The N-terminal domain of the type II secretion protein GspE from Marispirochaeta posed a mixed chemical problem. At this site, hydrophobic side chains and a short loop lay among helices rich in glutamate, lysine and arginine, so an antibody had to pack against nonpolar surface while accommodating charges of both signs. All structures and binding changes described here were computed, and none was confirmed by measurement.

Target sequence: MKKKRVPIGKFLVARGLLSVEEERAVAEEQKNLDEDDYEAFGRIAVRKGFITAEAVKEAMKERSRLEKNA

Starting antibody Fv: VH: EVQLQQSGPGLVKPSQTLSLTCAISGDSVSSNRIVLNWIRQSPSRGLEWLGRTISRRSPSNDYAVSVKSRITINPDTSKNQFSLQLNSVTPEDTAVYYCARSEITLLPSSIGYGMEVWGQGTMVTVSS VL: QAVVTQPASVSGSPGQSITISCTGTSSDVEILLFLSWYQQHPGKAPKLIIYEVSKRPSGISYRFSGSKSGNTASLTISGLQAEDEANYYCSSPYPLISFGGGTKVTVL

Computed backbone of the complex, before any changes:
Amino acid sequence: MKKKRVPIGKFLVARGLLSVEEERAVAEEQKNLDEDDYEAFGRIAVRKGFITAEAVKEAMKERSRLEKNA
Amino acid sequence: EVQLQQSGPGLVKPSQTLSLTCAISGDSVSSNRIVLNWIRQSPSRGLEWLGRTISRRSPSNDYAVSVKSRITINPDTSKNQFSLQLNSVTPEDTAVYYCARSEITLLPSSIGYGMEVWGQGTMVTVSS
Amino acid sequence: QAVVTQPASVSGSPGQSITISCTGTSSDVEILLFLSWYQQHPGKAPKLIIYEVSKRPSGISYRFSGSKSGNTASLTISGLQAEDEANYYCSSPYPLISFGGGTKVTVL
């Protein structure tokens, strides 16, 4: 299988749920976490107040649906 | 029914600021279910997306790279409008300007990321 | 730079099917994930006719269909009619919203 999964942050930007600058801020924070402190992109975005946990959960379901149908 | 009504001057002098507004009916500018866009169209460049405001209590904006240094989009909750300001215009900014709305709800019936409602368009000429 | 490209024009006779291509300028599969198509008649605002590659908004004729294969999305208009003569634009929201250059459809 060679299909590339869309990273959740880029999916959220394309969906209009995050701005580019918000995605960058979350991605940068995640990149700098130690393995002991690892936190998923969506959880960081929720903690920073950019998006709700419900919206992240629904976005992840939609991404999976679109990837199955692609 | 959601409708967008544009207003603003049709003639702007070079070096001035182009200012347009888009009034929303049938929805709220602060709804966390929509994205509000500005687009322009000229014969030489076709349709060109300029920017968006992601509607929510603390809105966030994205702008096209080509205009990022000169553009501002502002929601105005008291008037249920959002605006475009484009600074330091030149004749190259002559175009028909459109506002457009995208619904971003994650319900199965949502349109996804398409601009389903458009304003009527405003012809803006930049000339001395 | 263009994120997607389209042919400048396509023509067909009444009753025929025509296809308009929209090709990503890079191999990123994300470019086509939410691809939309707009129809624009002279003097009017664009009208959304296809979203998410292949879905039709309410009120859009079944004669309009969308698909994708590899790095190319396609809009197909079957049973071509005079009123289909218009400009057609594809649009991708990835990485940010952009439009293709547009395709003029002529009905012969």

Residues are numbered sequentially along each chain. Antibody residues carry HC (heavy chain) or LC (light chain), and unprefixed residues belong to the target. Each variant was built on and compared with the template, the best design up to that point.

## HC I54E, R56M and T105I

HC I54 packed against L18 and S19, HC R56 formed a salt bridge with E22, and the backbone of HC T105 hydrogen-bonded to R15. Carrying HC I54E, HC R56M and HC T105I, the antibody was predicted to be a far weaker binder. No reliable pose emerged. Replacing a cation and adding an anion near E22 may have hurt, but the swaps could not be separated.

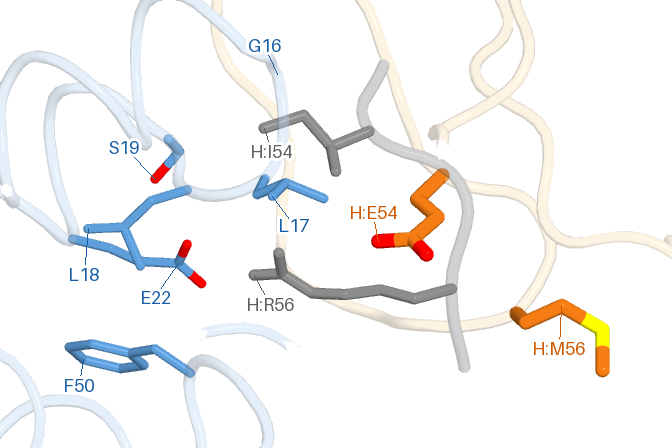
HC I54E and HC R56M near target L18, S19 and E22, with old side chains gray, new ones orange and target residues blue. Throughout, dashed lines are the polar contacts of just the one model drawn; the description keeps to bonds found in a majority of the models.

## HC V35I and E116D

HC V35 rested on G16, while HC E116 had no steady target contact. The variant with HC V35I and HC E116D was expected to bind less avidly. HC I35 still touched G16, HC D116 made no steady contact, and LC L33 gained V6, leaving the loss unexplained.

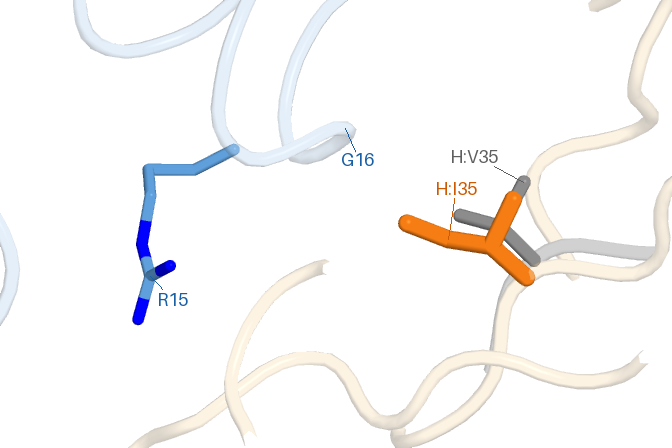
HC V35I beside target R15 and G16.

## HC R52M and L106G, LC Y94D

HC R52 hydrogen-bonded to the backbone of V13 and L18, HC L106 packed on A55, E58 and A59, and LC Y94 lay against K10 and A14. Upon swapping in HC R52M, HC L106G and LC Y94D, the predicted complex formed much less readily. It could not be modelled with confidence, probably because a hydrogen-bond donor and two packing groups vanished together.

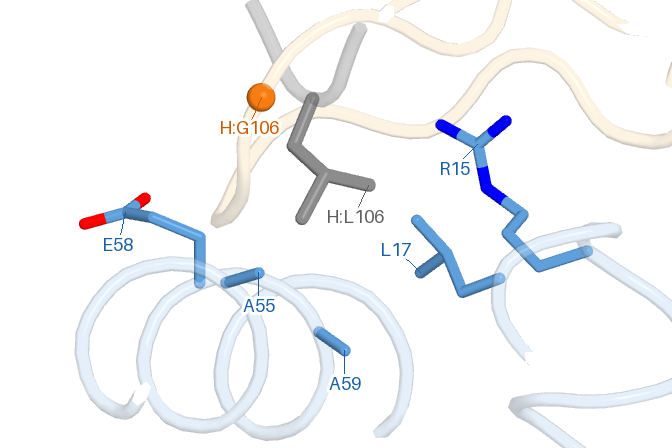
HC L106G, laid onto the template's pose, near target A55, E58 and A59.

## HC I104V and G112A, LC P93T

HC I104 packed on L17, HC G112 grazed R15, and LC P93 sat against A14. Checked computationally, HC I104V, HC G112A and LC P93T looked like an upgrade, and this variant became the template. HC V104 kept L17 and gained a backbone hydrogen bond to R15, while HC A112 brushed R15 and E62. LC T93 hydrogen-bonded to the A14 backbone, which proline, having no donor, could not do. The added bonds plausibly helped, though no swap was isolated.

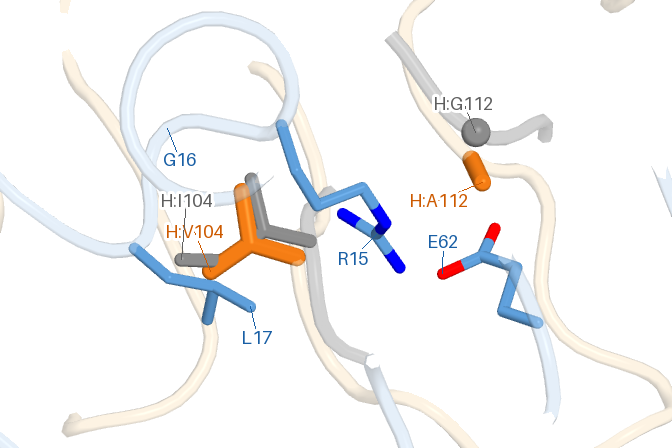
HC I104V and HC G112A near target R15, L17 and E62.

## HC R52V, LC E52I

HC R52 bonded to the V13 backbone, and LC E52 paired with R65 and packed on L66, close to the like-charged E62. By the model's reckoning, the variant with HC R52V and LC E52I was a far weaker binder. HC V52 made no steady contact and LC I52 only grazed L66. The pose shifted, drawing HC V35 and HC I54 off the target loop, which suggested that one or both charged residues had held the antibody in register.

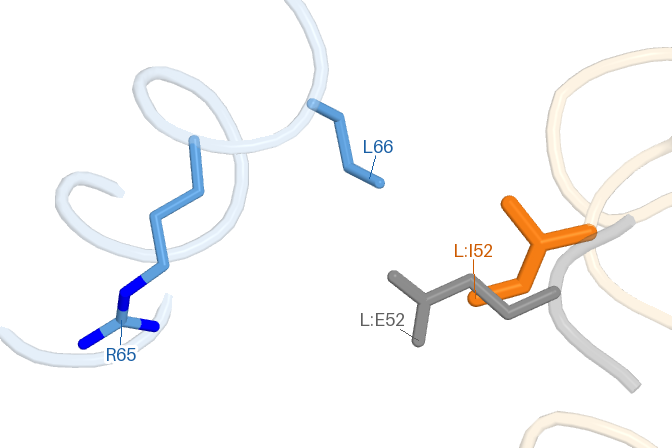
LC E52I beside target R65 and L66.

## HC A112P

HC A112 touched R15 and E62 only lightly. The model estimated that HC A112P boosted binding, and the swap entered the template. The proline had no steady target contact, but HC L106 gained E62, HC L107 gained E58, and HC Y113 bonded to the A14 backbone. By restricting the backbone, proline probably held CDR-H3 in a shape that presented these neighbours well.

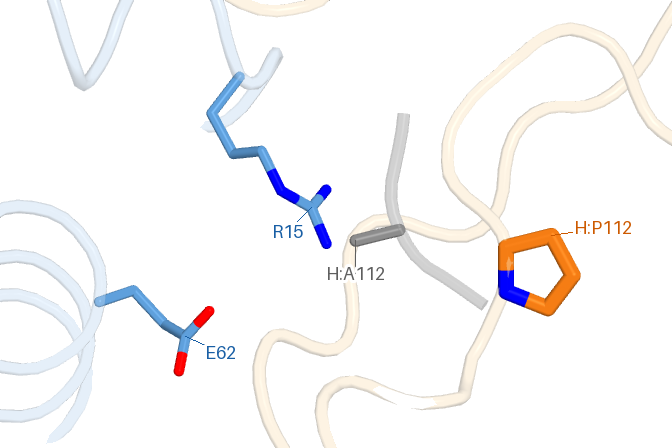
HC A112P near target R15 and E62.

## HC S60D, LC F34I

HC S60 hydrogen-bonded to S19, and LC F34 covered F11, A14, R15 and L66. Carrying HC S60D and LC F34I, the antibody was probably a weaker binder in the model. HC D60 retained the bond but placed a negative charge near E22, and LC I34 reached only F11 and R15. The bonds from HC T105 to R15 and LC T93 to A14 also disappeared. Repulsion and poorer packing may both have contributed.

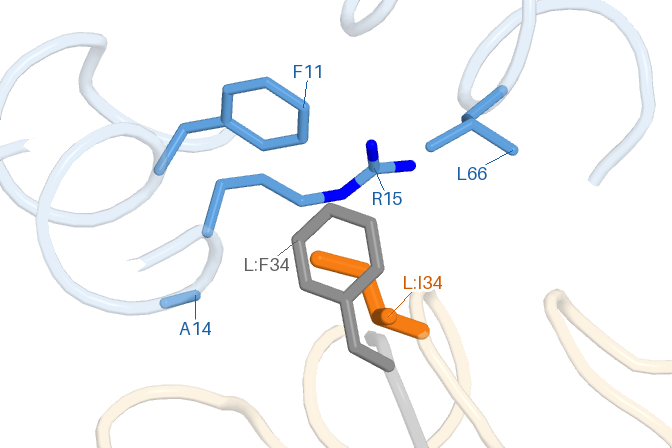
LC F34I among target F11, A14, R15 and L66.

## HC S60I, LC F34D

HC S60I and LC F34D replaced the same partner of S19 and the same ring over F11, A14, R15 and L66. This variant was expected to bind far less avidly. HC I60 packed on S19 and E22 without a hydrogen bond, and LC D34 formed a salt bridge with R15, which lost its contacts with HC T105 and HC L106. The new ion pair apparently could not repay the lost packing and hydrogen bonds.

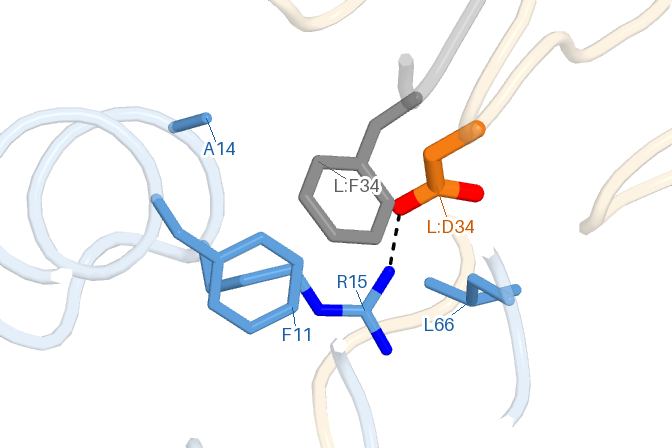
LC F34D among target F11, A14, R15 and L66.

## HC R56Y and L106I

HC R56 paired with E22, while HC L106 spanned R15, L17, E58, A59 and E62. With HC R56Y and HC L106I, the modelled complex formed about as readily, and the template stood. HC Y56 merely brushed L17, HC I106 kept all but A59, and HC Y113 lost its bonds to the target backbone. HC R57 took over the salt bridge and HC S60 also bonded to E22, which may have offset the losses.

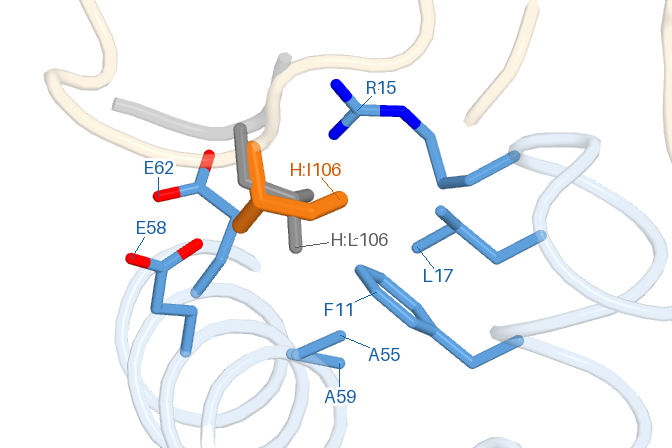
HC L106I near target R15, L17, E58, A59 and E62.

## HC V104I

HC V104 packed on G16 and L17. Checked computationally, the reversion HC V104I looked like a wash and was not kept. Isoleucine held both contacts and made a backbone hydrogen bond to R15. Either β-branched residue seemed to fit, hinting that the earlier gain alongside HC I104V came from its companion swaps.

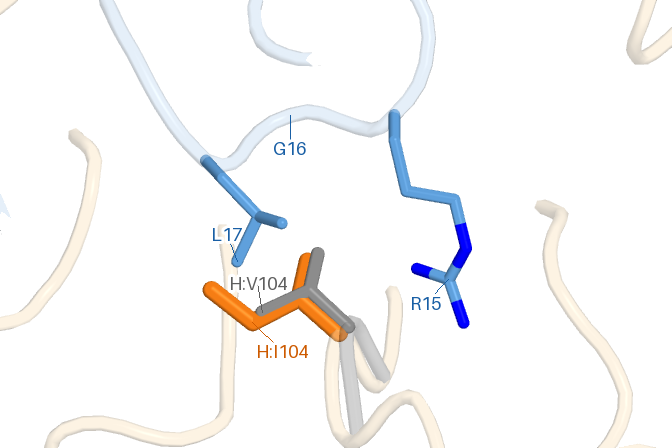
HC V104I beside target R15, G16 and L17.

## HC N61D

HC N61 lay only just within reach of S19. By the model's reckoning, the HC N61D variant was about as good a binder as the template, which was retained. Aspartate made the same glancing contact, probably too peripheral for its charge to matter.

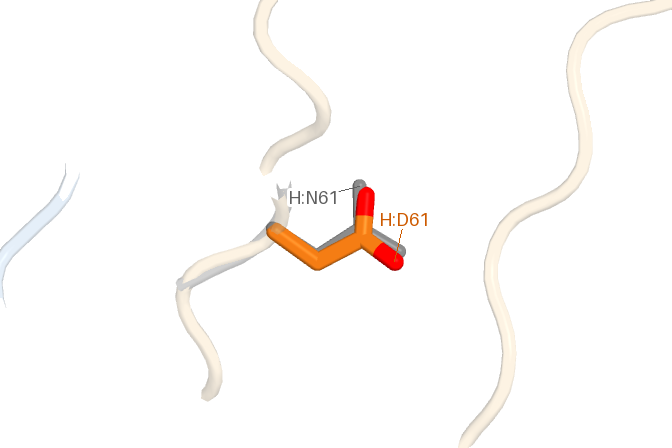
HC N61D, with no target residue close enough to be drawn.

## HC V104L and L107S

HC V104 lay on G16 and L17, and HC L107 on E58 and E62. The model estimated that HC V104L with HC L107S diminished binding. HC L104 kept both partners, whereas HC S107 had no steady contact and HC Y113 lost its bond to G16. Serine was probably too short to reach the glutamates, although the new leucine may also have disturbed the loop.

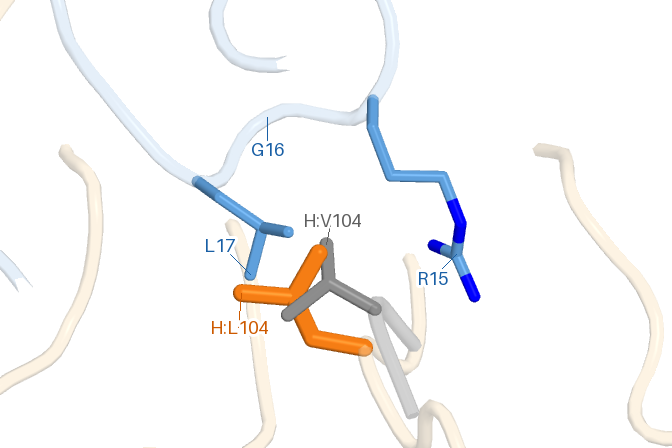
HC V104L beside target R15, G16 and L17.

## HC L36W, LC F34L

HC L36 had no steady target contact, and LC F34 packed on F11, A14, R15 and L66. Carrying HC L36W and LC F34L, the antibody was predicted to be a stronger binder, and it became the template. HC W36 likewise made no steady contact, and LC L34 touched only A14 and R15. These contacts did not explain the gain. Tryptophan may have improved packing within the antibody, or leucine may have fitted with less strain.

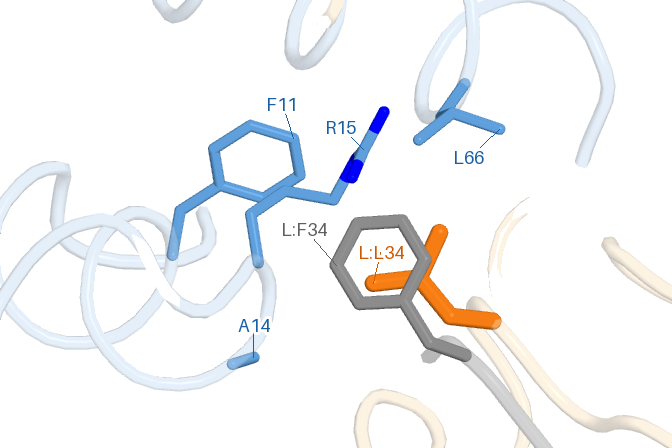
LC F34L among target F11, A14, R15 and L66.

## HC L106I, LC T93N and P95A

HC L106 spanned R15, L17, E58, A59 and E62, while LC T93 now only grazed A14, and LC P95 brushed V13 and A14. The variant with HC L106I, LC T93N and LC P95A was expected to bind less avidly. LC N93 bonded to the A14 backbone and LC A95 packed on V13, but HC I106 lost R15 and HC Y113 lost its bonds to R15 and G16. HC Y113 had also lost bonds in the earlier, neutral variant containing HC L106I, so that alone seemed an incomplete explanation.

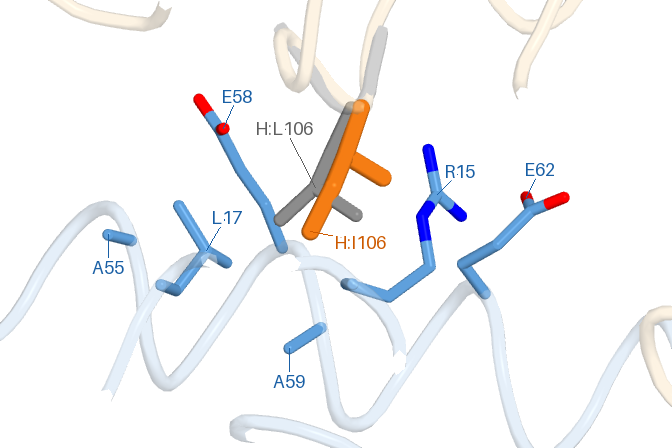
HC L106I near target R15, L17, E58, A59 and E62.

## HC S109I and Y113G

HC S109 skimmed E62 and R65, and HC Y113 packed on A14 and R15 while hydrogen-bonding to the backbone of A14, R15 and G16. Upon introducing HC S109I and HC Y113G, the predicted complex formed less readily. HC I109 made no steady contact, HC G113 only grazed R15, and HC L106 and HC L107 both left E62. Removal of the tyrosine was the likelier cause, though it was not tested alone.

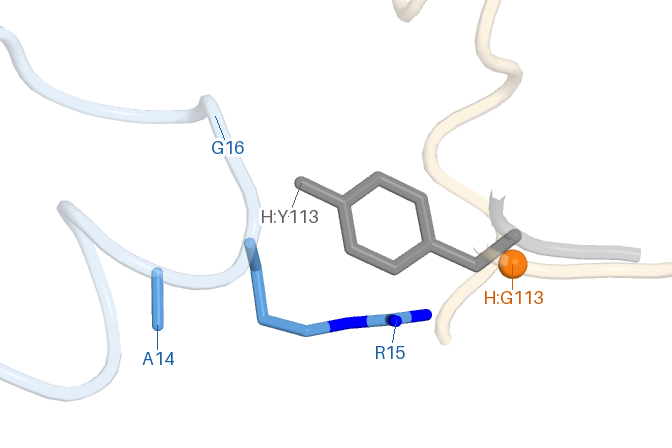
HC Y113G beside target A14, R15 and G16.

## HC L106E

HC L106 lay across R15, L17, E58, A59 and E62. Checked computationally, HC L106E looked like a downgrade. The glutamate packed only on A55, and the bond from HC T105 to R15 and the salt bridge from HC K68 to E21 were lost. A carboxylate probably suited neither the nonpolar surface of L17 and A59 nor the charges of E58 and E62.

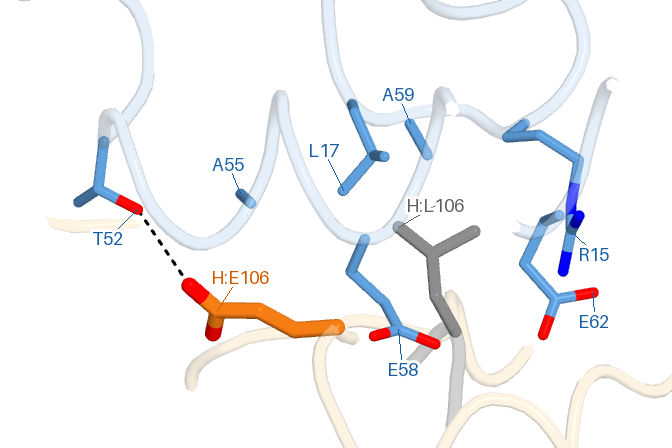
HC L106E near target L17, A55, E58, A59 and E62.

## The final design and the demands of the site

The best design carried HC L36W, HC I104V, HC G112P, LC F34L and LC P93T. It was predicted to bind far better than the start, with a confidently modelled interface.

Final antibody Fv: VH: EVQLQQSGPGLVKPSQTLSLTCAISGDSVSSNRIVWNWIRQSPSRGLEWLGRTISRRSPSNDYAVSVKSRITINPDTSKNQFSLQLNSVTPEDTAVYYCARSEVTLLPSSIPYGMEVWGQGTMVTVSS VL: QAVVTQPASVSGSPGQSITISCTGTSSDVEILLLLSWYQQHPGKAPKLIIYEVSKRPSGISYRFSGSKSGNTASLTISGLQAEDEANYYCSSTYPLISFGGGTKVTVL

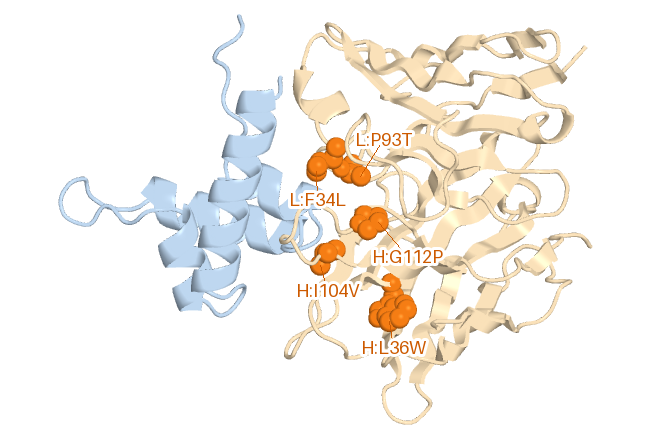
The final complex, with the target pale blue, the antibody pale orange and side chains that differ from the start as orange spheres.

The predictions favored gripping the target from V13 to V20, largely through backbone hydrogen bonds from HC R52, HC D62 and HC Y113, supported by HC T105 at R15 and HC S60 at S19. They favored valine or isoleucine at HC 104 over G16 and L17, leucines at HC 106 and 107 against the E58–E62 helix, and a nonpolar residue at LC 34, with leucine in the best design. Proline at HC 112, the only swap to give a predicted gain alone, appeared to organize these CDR-H3 contacts. At the rim, the favored designs kept an arginine near E22 and LC E52 opposite R65.

The predictions disfavored glutamate at HC 106 and, less certainly because swaps came in groups, acids at HC 54, HC 60 or LC 34, loss of HC R52, and truncation of HC L107 or HC Y113.